# A minibinder against a Chitinophaga CRP-like protein

The target was a CRP-like cAMP-binding protein from Chitinophaga, or possibly one domain of it. The site was a mostly helical surface in its C-terminal portion, and the binder was a helical miniprotein of 92 residues. All structures and binding effects described here came from computation rather than measurement.

Target sequence: MSDTLHIKQQLQALLREPLQDWNAFEAILQPVSYKTGELLSEAGKTSQAIYFIATGIVRVYTLHNGKEISLDFSFPGSFCASYASFITRQPAAVNIQAIMPVTGYAFHYADLHQLYHASHQSERIGRLIAEQQYLRKYNRELSFLQYSAQERYAQLLQEHPEVIQHIPIKQIASYLGIEPESLSRIRKNMNATE

Starting binder: MSLEEELQAVENAAEAKRLSYKAMNYFHNSGLTKNEKNADNAAILVYLLVMLMMAYAAGDEEAVRKFRRKAAKQLKKALRELEEFLREQGLQ

Structure prediction before any mutation:
Amino acid sequence: MSDTLHIKQQLQALLREPLQDWNAFEAILQPVSYKTGELLSEAGKTSQAIYFIATGIVRVYTLHNGKEISLDFSFPGSFCASYASFITRQPAAVNIQAIMPVTGYAFHYADLHQLYHASHQSERIGRLIAEQQYLRKYNRELSFLQYSAQERYAQLLQEHPEVIQHIPIKQIASYLGIEPESLSRIRKNMNATE
Amino acid sequence: MSLEEELQAVENAAEAKRLSYKAMNYFHNSGLTKNEKNADNAAILVYLLVMLMMAYAAGDEEAVRKFRRKAAKQLKKALRELEEFLREQGLQ
């Protein structure tokens, strides 16, 4: 489905009221698509856009000593950005990558900030999305202190069962902060209960 | 109502999802998922409940029967081993 209804519904749910400025939002949406492996945002470059993911999955990762470290995954219906780079106008520390074919919309920096200037609802939406992203990162930080690796994996499955089918085991293990072998054992035990 | 009774009553994806959260909370709030075996048992149960949810969402009746049976078996195992662990700790 390539219509903008899904993103409109998400924005109205955030506001808890009708989006009176929808036409202005729709006018700055730029349709995007990415093949598996393509970067939506590249480390070392300043982020120019915020993305809404309509289909597919993206991964946020960084490199350390040639090894990829997965920081986040974004699923259909969510917003994704190298947000530190976007707001500071400094080079990004992370890559955002399509790990399967992705479609969605981009909001470019200049267009979005013009919309914020012209629309109180738009600026409120920007704050609410940032607050949601803060809570996501806060809860992830707490989860490393409060939950076992098994519990963190189970929580990921509860929220996004599609990870079983679409995300490579090494990327999930990196995201959970454990070795691939540890995750492989957990998944093997899950399959063995059949 | 017990977790076993709730599992028998599950009729759709939303109920399976809700039960997965309730089961996770039950085992986490016990403080016993710090023990590796109890953590494994809880995670396996949650996985099977998520698979049951997906089976309902796909309309796959054979998968529903399969994962309901596996989840029921795993729930009995997880509860039994939790009770044994608690007895070994002198709690009840």
């Amino acid at each position: 489905m390539s219509d903008t209804l899904h993103i409109k519904q998400q924005l109205q749910a955030l506001l808890r009221e009708p989006l009176q400025d929808w036409n202005a939002f729709e006018a700055i949406l730029q349709p995007v698509s990415y093949k598996t492996g393509e970067l939506l945002s590249e480390a070392g470059k300043t982020s120019q856009a915020i993305y809404f993911i309509a289909t597919g999955i993206v991964r946020v990762y960084t490199l350390h000593n040639g090894k990829e470290i997965s920081l986040d995954f974004s699923f259909p219906g969510s917003f994704c950005a190298s947000y530190a780079s976007f707001i500071t106008r400094q080079p990004a520390a992370v890559n955002i990558q399509a790990i399967m074919p992705v479609t969605g919309y981009a909001f470019h920096y200049a267009d979005l900030h013009q919309l914020y200037h012209a629309s109180h609802q738009s600026e409120r939406i920007g704050r609410l999305i940032a607050e949601q992203q803060y809570l996501r990162k806060y809860n992830r930080e707490l989860s490393f202190l409060q939950y076992s690796a098994q519990e963190r994996y189970a929580q990921l499955l509860q929220e996004h069962p599609e990870v079983i089918q679409h995300i490579p085991i090494k990327q999930i293990a990196s995201y959970l902060g454990i070795e691939p072998e540890s995750l492989s054992r957990i998944r093997k035990n899950m399959n063995a209960t059949e | 109502m017990s977790l076993e009774e709730e599992l028998q009553a599950v009729e759709n994806a939303a109920e399976a999802k809700r039960l997965s959260y309730k089961a996770m909370n039950y085992f986490h709030n016990s403080g016993l998922t710090k023990n590796e075996k109890n953590a494994d048992n809880a995670a396996i149960l949650v996985y099977l409940l998520v698979m049951l949810m997906m089976a309902y969402a796909a309309g796959d009746e054979e998968a529903v029967r399969k994962f309901r049976r596996k989840a029921a078996k795993q729930l009995k195992k997880a509860l039994r081993e939790l009770e044994e662990f608690l007895r070994e700790q002198g709690l009840q």

At the start, binder helix 3 supplied most of the nonpolar contact, with Tyr47 lying against target Leu157, Ile164 and Met190. Helix 2 and the loop after it added hydrogen bonds to target Gln158 and Glu151. Each mutant was built on the best design so far and compared with it.

## Near target Thr193 and Gln150

As a result of L48F, much of the predicted affinity toward the target was lost. Binder Leu48, on helix 3, had only grazed target Thr193. With the larger, more rigid phenylalanine, the binder could not be placed reliably, and so faint an original contact did not explain the loss.

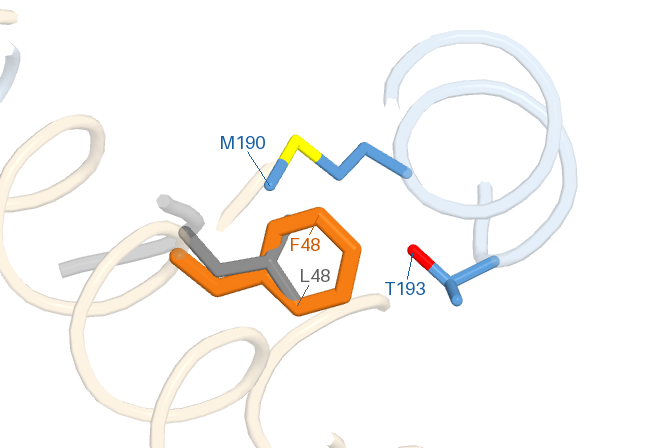
L48F is overlaid on the earlier design's pose, with the old side chain in gray, the new one in orange, and target Met190 and Thr193 in blue. The close-ups each come from a single predicted structure, whose polar contacts are dashed; the text goes by what most predictions agree on, which may be fewer bonds.

In the D40E/L48F mutant, the binder was predicted to bind far more loosely. Asp40 on binder helix 3 had hydrogen-bonded to target Gln150, and glutamate kept the charge on a longer side chain. No dependable complex emerged, but that was also true of L48F alone, so the result said little about Glu40.

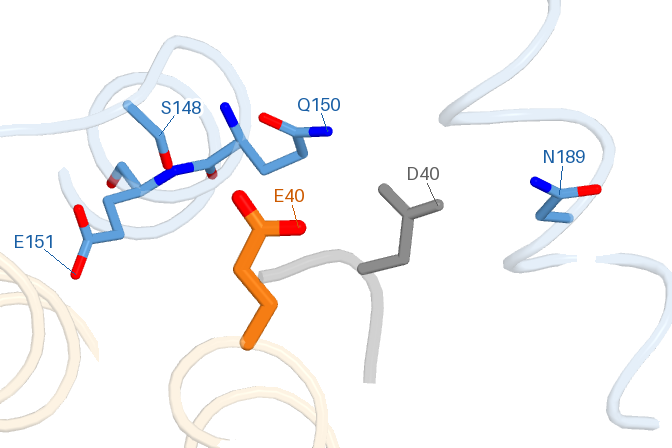
D40E is superimposed on the earlier pose beside target Ser148, Gln150, Glu151 and Asn189.

## The middle of the interface

Once M24Y/A43L/L49I was made, the modelled grip was looser than that of the best design so far. Binder Met24 on helix 2 had rested against target Glu151, and Ala43 on helix 3 against target Gln150, while Leu49 had no lasting contact. The mutant's placement was uncertain. Extra bulk at 24 or 43 may have crowded the interface, though neither mutation was tested alone.

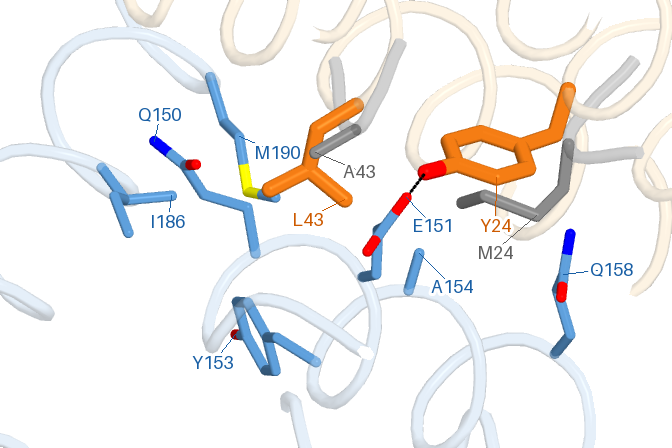
A43L and M24Y are shown with target Gln150, Glu151, Tyr153, Ala154, Gln158, Ile186 and Met190.

With T33N/V50N, computed affinity fell sharply. Binder Thr33, in the loop, had touched and hydrogen-bonded to target Glu151, and Val50 on helix 3 had sat against target Gln158 and Pro161. No trustworthy binding mode remained. A polar amide probably made a poor partner for the proline ring, and Asn33 may also have missed the geometry of the threonine hydroxyl.

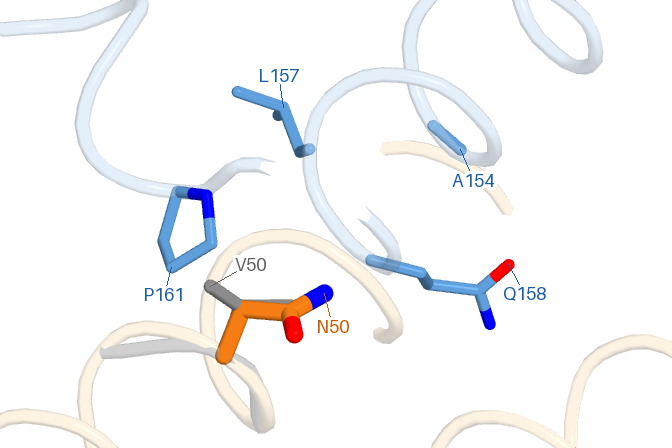
V50N is overlaid on the earlier pose among target Ala154, Leu157, Gln158 and Pro161.

Carrying M24P/A43L/Y47R, the binder was expected to bind much more weakly. The mutations altered its contacts with target Glu151 and Gln150 and removed the ring covering target Leu157, Ile164 and Met190. The new contacts could not be established. Proline may have distorted helix 2, leucine may have been too large, and arginine would have brought a charge to a nonpolar patch.

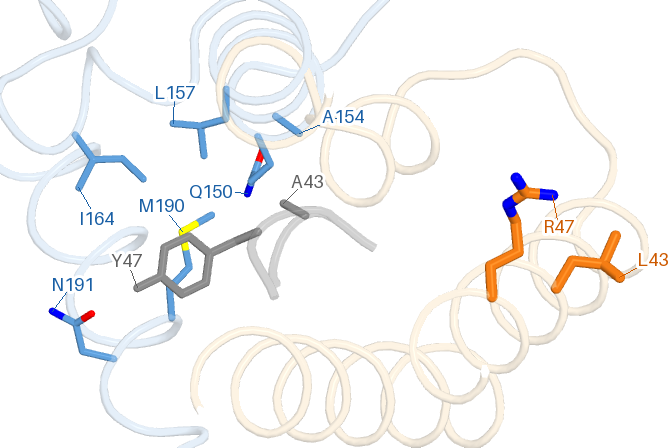
Y47R and A43L are set on the earlier pose near target Gln150, Ala154, Leu157, Ile164 and Met190.

Once I44V/V50L was made, the predicted grip was far looser than that of the best design so far. On binder helix 3, Ile44 had leaned on target Asn189 and Met190, and Val50 on target Gln158 and Pro161. Both positions stayed nonpolar, yet the mutant found no convincing fit. This suggested that size and shape mattered at one or both.

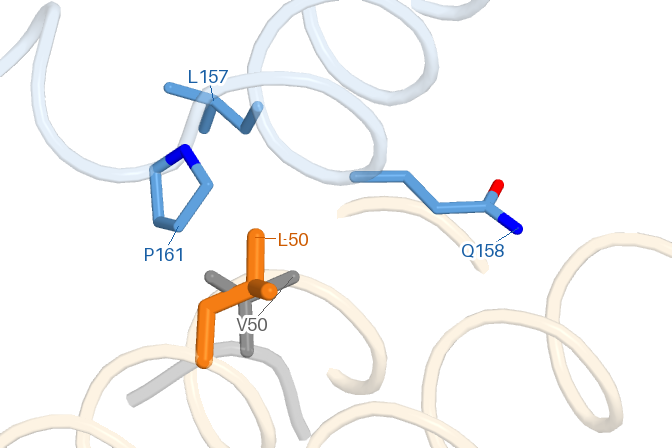
V50L is shown beside target Leu157, Gln158 and Pro161.

As a result of M24K/V46M, a great deal of modelled affinity was lost. Binder Met24 had contacted target Glu151, and Val46 on helix 3 had fitted against target Ala154 and Gln158. Lysine could in principle pair with the glutamate, but no reliable structure supported that. Partial burial of its charge, or crowding by the longer Met46, may have been responsible.

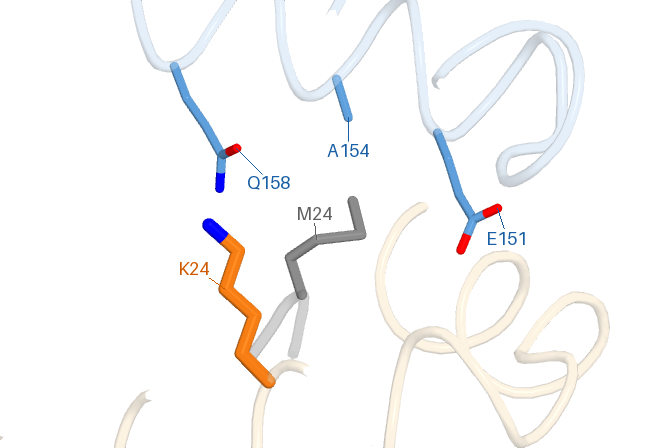
M24K is superimposed on the earlier pose with target Glu151, Ala154 and Gln158.

## Around target Gln158

With S20T in place, the binder was predicted to bind far more loosely. Ser20 on binder helix 2 had held target Gln158 through hydrogen bonding that also involved the backbone. Threonine kept the hydroxyl, but the binder's position became uncertain. The added methyl group may have left too little room for that close approach.

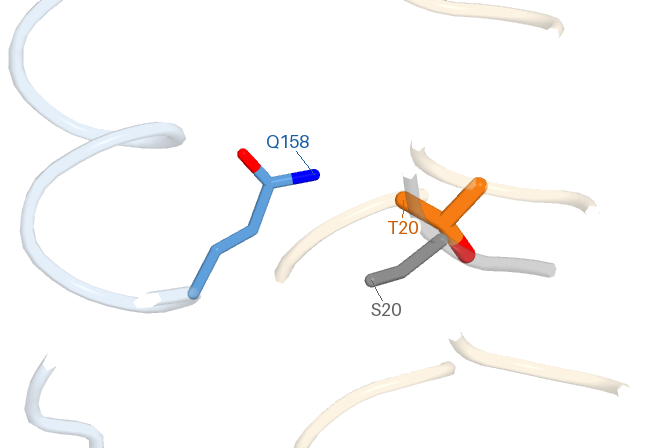
S20T is overlaid on the earlier pose next to target Gln158.

Once V46K was made, the computed grip was much weaker than that of the best design so far, which was still the starting binder. Its compact Val46 had nestled against target Ala154 and Gln158. The mutant had no well-defined placement, probably because a long, charged side chain suited that close packing poorly.

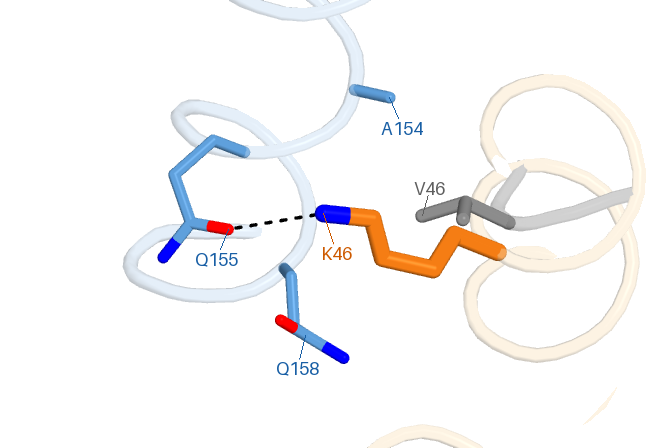
V46K is shown with target Ala154, Gln155 and Gln158.

## Across the binder's helices

As a result of M24L/D40E/F85Y, a large amount of predicted affinity was gained, and all three mutations were carried forward. Binder Leu24 settled against target Ala154, a nonpolar partner, where methionine had lain against Glu151. Binder Glu40 gave up the hydrogen bond to target Gln150, formed a salt bridge with Arg185 and touched Ile186. Position 85 on helix 4 made no lasting target contact before or after.

Elsewhere, binder Met53 lost its contact with target Pro161, and Lys70 its hydrogen bond to the backbone of target Glu194. Better packing at 24 and charge pairing at 40 were both plausible sources of the gain, but they were not separated.

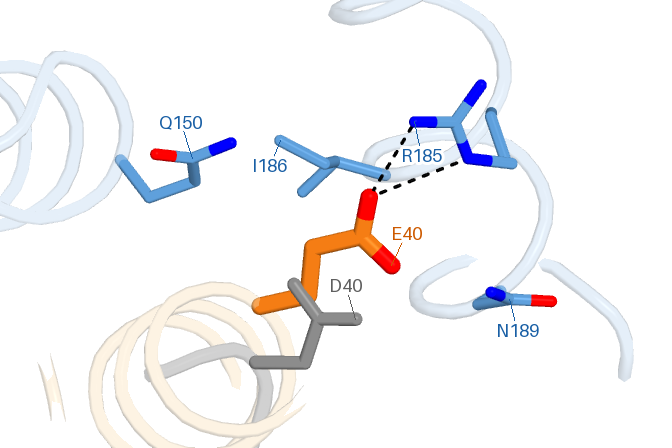
D40E is shown among target Gln150, Arg185, Ile186 and Asn189.

In the E36N/Y47F mutant, the binder was expected to bind far more loosely. In the best design so far, Glu36 on helix 3 also formed a salt bridge with target Arg185, which neutral asparagine could not do. Phe47 kept the ring that had covered target Leu157, Ile164 and Met190 but lacked the hydroxyl. No credible complex was obtained, and either mutation could have been the cause.

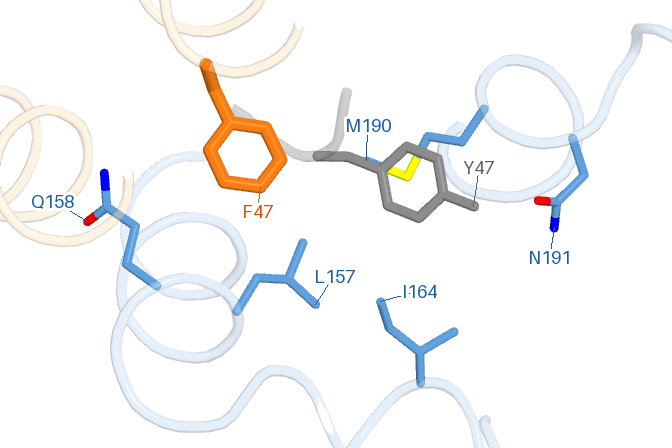
Y47F is set on the earlier pose beside target Leu157, Gln158, Ile164, Met190 and Asn191.

Once K17T/S20N/M51L was made, the modelled grip was much looser than that of the best design so far. Binder Lys17 on helix 2 had only brushed target Gln158, as Met51 on helix 3 had brushed target Ile164. The mutant could not be positioned with confidence. Disturbing the Ser20 hydrogen bonds to target Gln158 seemed the likeliest cause, given S20T, although S20N was not isolated.

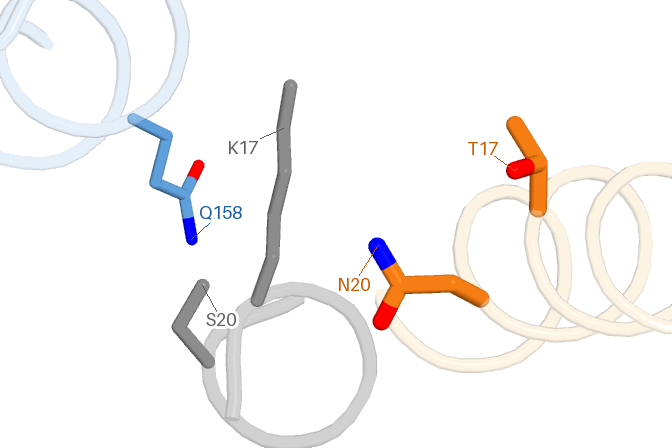
K17T and S20N are overlaid on the earlier pose near target Gln158.

## Beside the target's C-terminal end

With K66Q, computed affinity was gained, and the mutation was kept. Lys66 on binder helix 4 had made only marginal contact with target Glu194, and the neutral glutamine had no persistent partner on the target. The contacts did not explain the improvement.

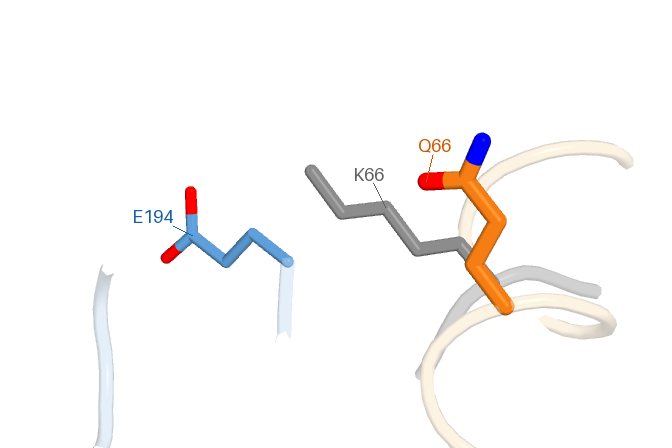
K66Q is shown with target Glu194.

After E40D/L48F was introduced, the binder was predicted to bind more tightly, and both mutations were carried forward. Binder Asp40 regained the hydrogen bond to target Gln150 while keeping the salt bridge to Arg185 and the contact with Ile186. Binder Phe48 lay against target Met190, whereas leucine had just skimmed Thr193.

Aromatic rings often pack well on methionine, and the shorter acid reached both polar partners, so either mutation may have helped. L48F had been very costly in the starting binder, however, which also had Asp40. The two backgrounds differed only by M24L/K66Q/F85Y, so tolerance of the ring apparently depended on one or more of those mutations.

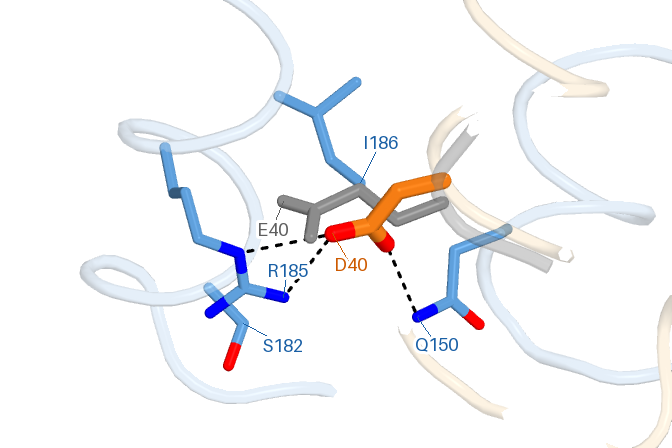
E40D is shown beside target Gln150, Ser182, Arg185 and Ile186.

## The face of binder helix 2

Once S20T/Y21F/E36W was made, the predicted grip was far looser than that of the best design so far. The binder shifted on the target. Its residues 20 and 21 left target Gln158 for Leu145, and Trp36, unable to form the salt bridge to Arg185, lay against target Tyr83, Ala84, Ile87, Gln133 and Tyr134.

Binder Leu24 and Val46 also lost their packing against target Ala154 and Gln158, respectively, and Asp40 lost its hydrogen bond to target Gln150. The new contacts apparently did not make up for those given up.

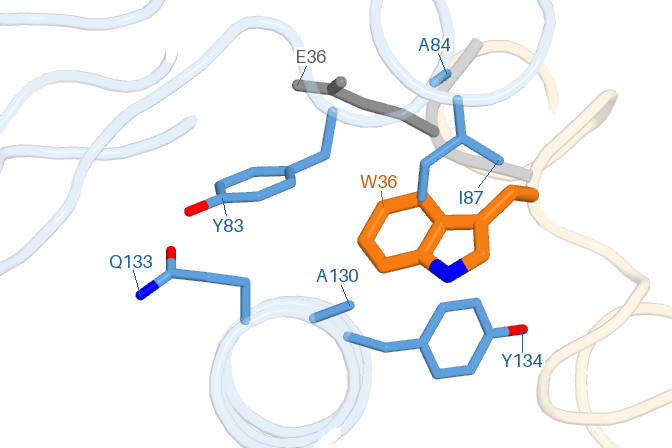
E36W is shown with the old binder overlaid on the new pose, near target Tyr83, Ala84, Ile87, Ala130, Gln133 and Tyr134.

As a result of H28Y, much of the computed affinity was lost. Binder Tyr28 still rested against target Tyr147 and Glu151, but histidine's hydrogen bond to Glu151 disappeared. Binder Thr33 also lost its hydrogen bond and packing with that glutamate. The larger ring probably disrupted a polar arrangement that the imidazole had fitted.

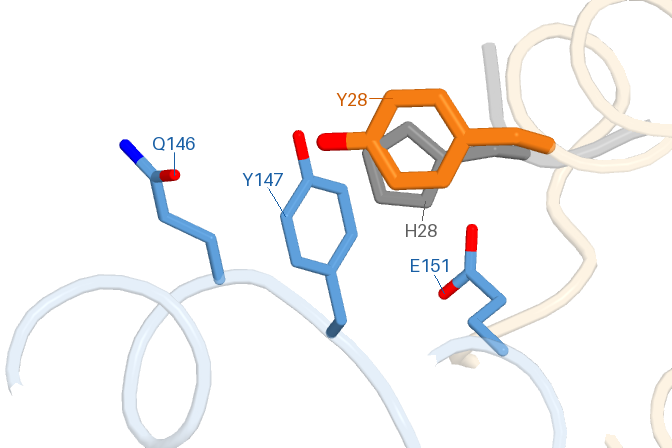
H28Y is shown with target Gln146, Tyr147 and Glu151.

## The interface as a whole

The best design overall was the one produced by E40D/L48F. It differed from the start by M24L/L48F/K66Q/F85Y, since position 40 had returned to aspartate. It was predicted to bind far better than the starting binder, and its interface was modelled with confidence.

Final binder: MSLEEELQAVENAAEAKRLSYKALNYFHNSGLTKNEKNADNAAILVYFLVMLMMAYAAGDEEAVRQFRRKAAKQLKKALRELEEYLREQGLQ

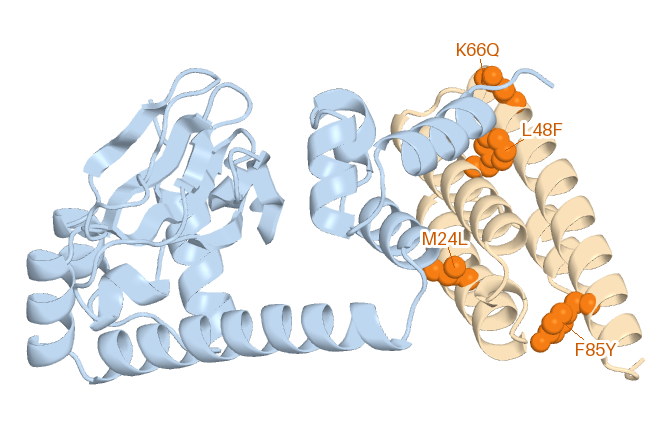
The whole final complex is shown with the target in pale blue, the binder in pale orange, and the side chains that differ from the start as orange spheres.

The predictions favored a closely fitted, largely nonpolar face on binder helix 3. Tyr47 covered target Leu157, Ile164 and Met190, with Ile44 also against Met190. Compact valines at 46 and 50 met target Ala154, Gln158 and Pro161, Met54 added to the proline contact, and small alanines at 39 and 43 lay against target Gln150. Leu24 on helix 2 extended the packing to target Ala154, while Phe48 was favored only in combination with other mutations.

Around that face, the predictions favored specific polar partners: binder Ser20 for target Gln158, His28 and Thr33 for target Glu151, and acids at 36 and 40 for target Arg185, with Asp40 also reaching Gln150. Single mutations argued against threonine at 20, tyrosine at 28 and lysine at 46. Combined mutations argued less directly against proline, lysine or tyrosine at 24, losing the acid at 36, adding bulk at 43, and replacing Thr33, Ile44, Tyr47 or Val50, even with similar residues.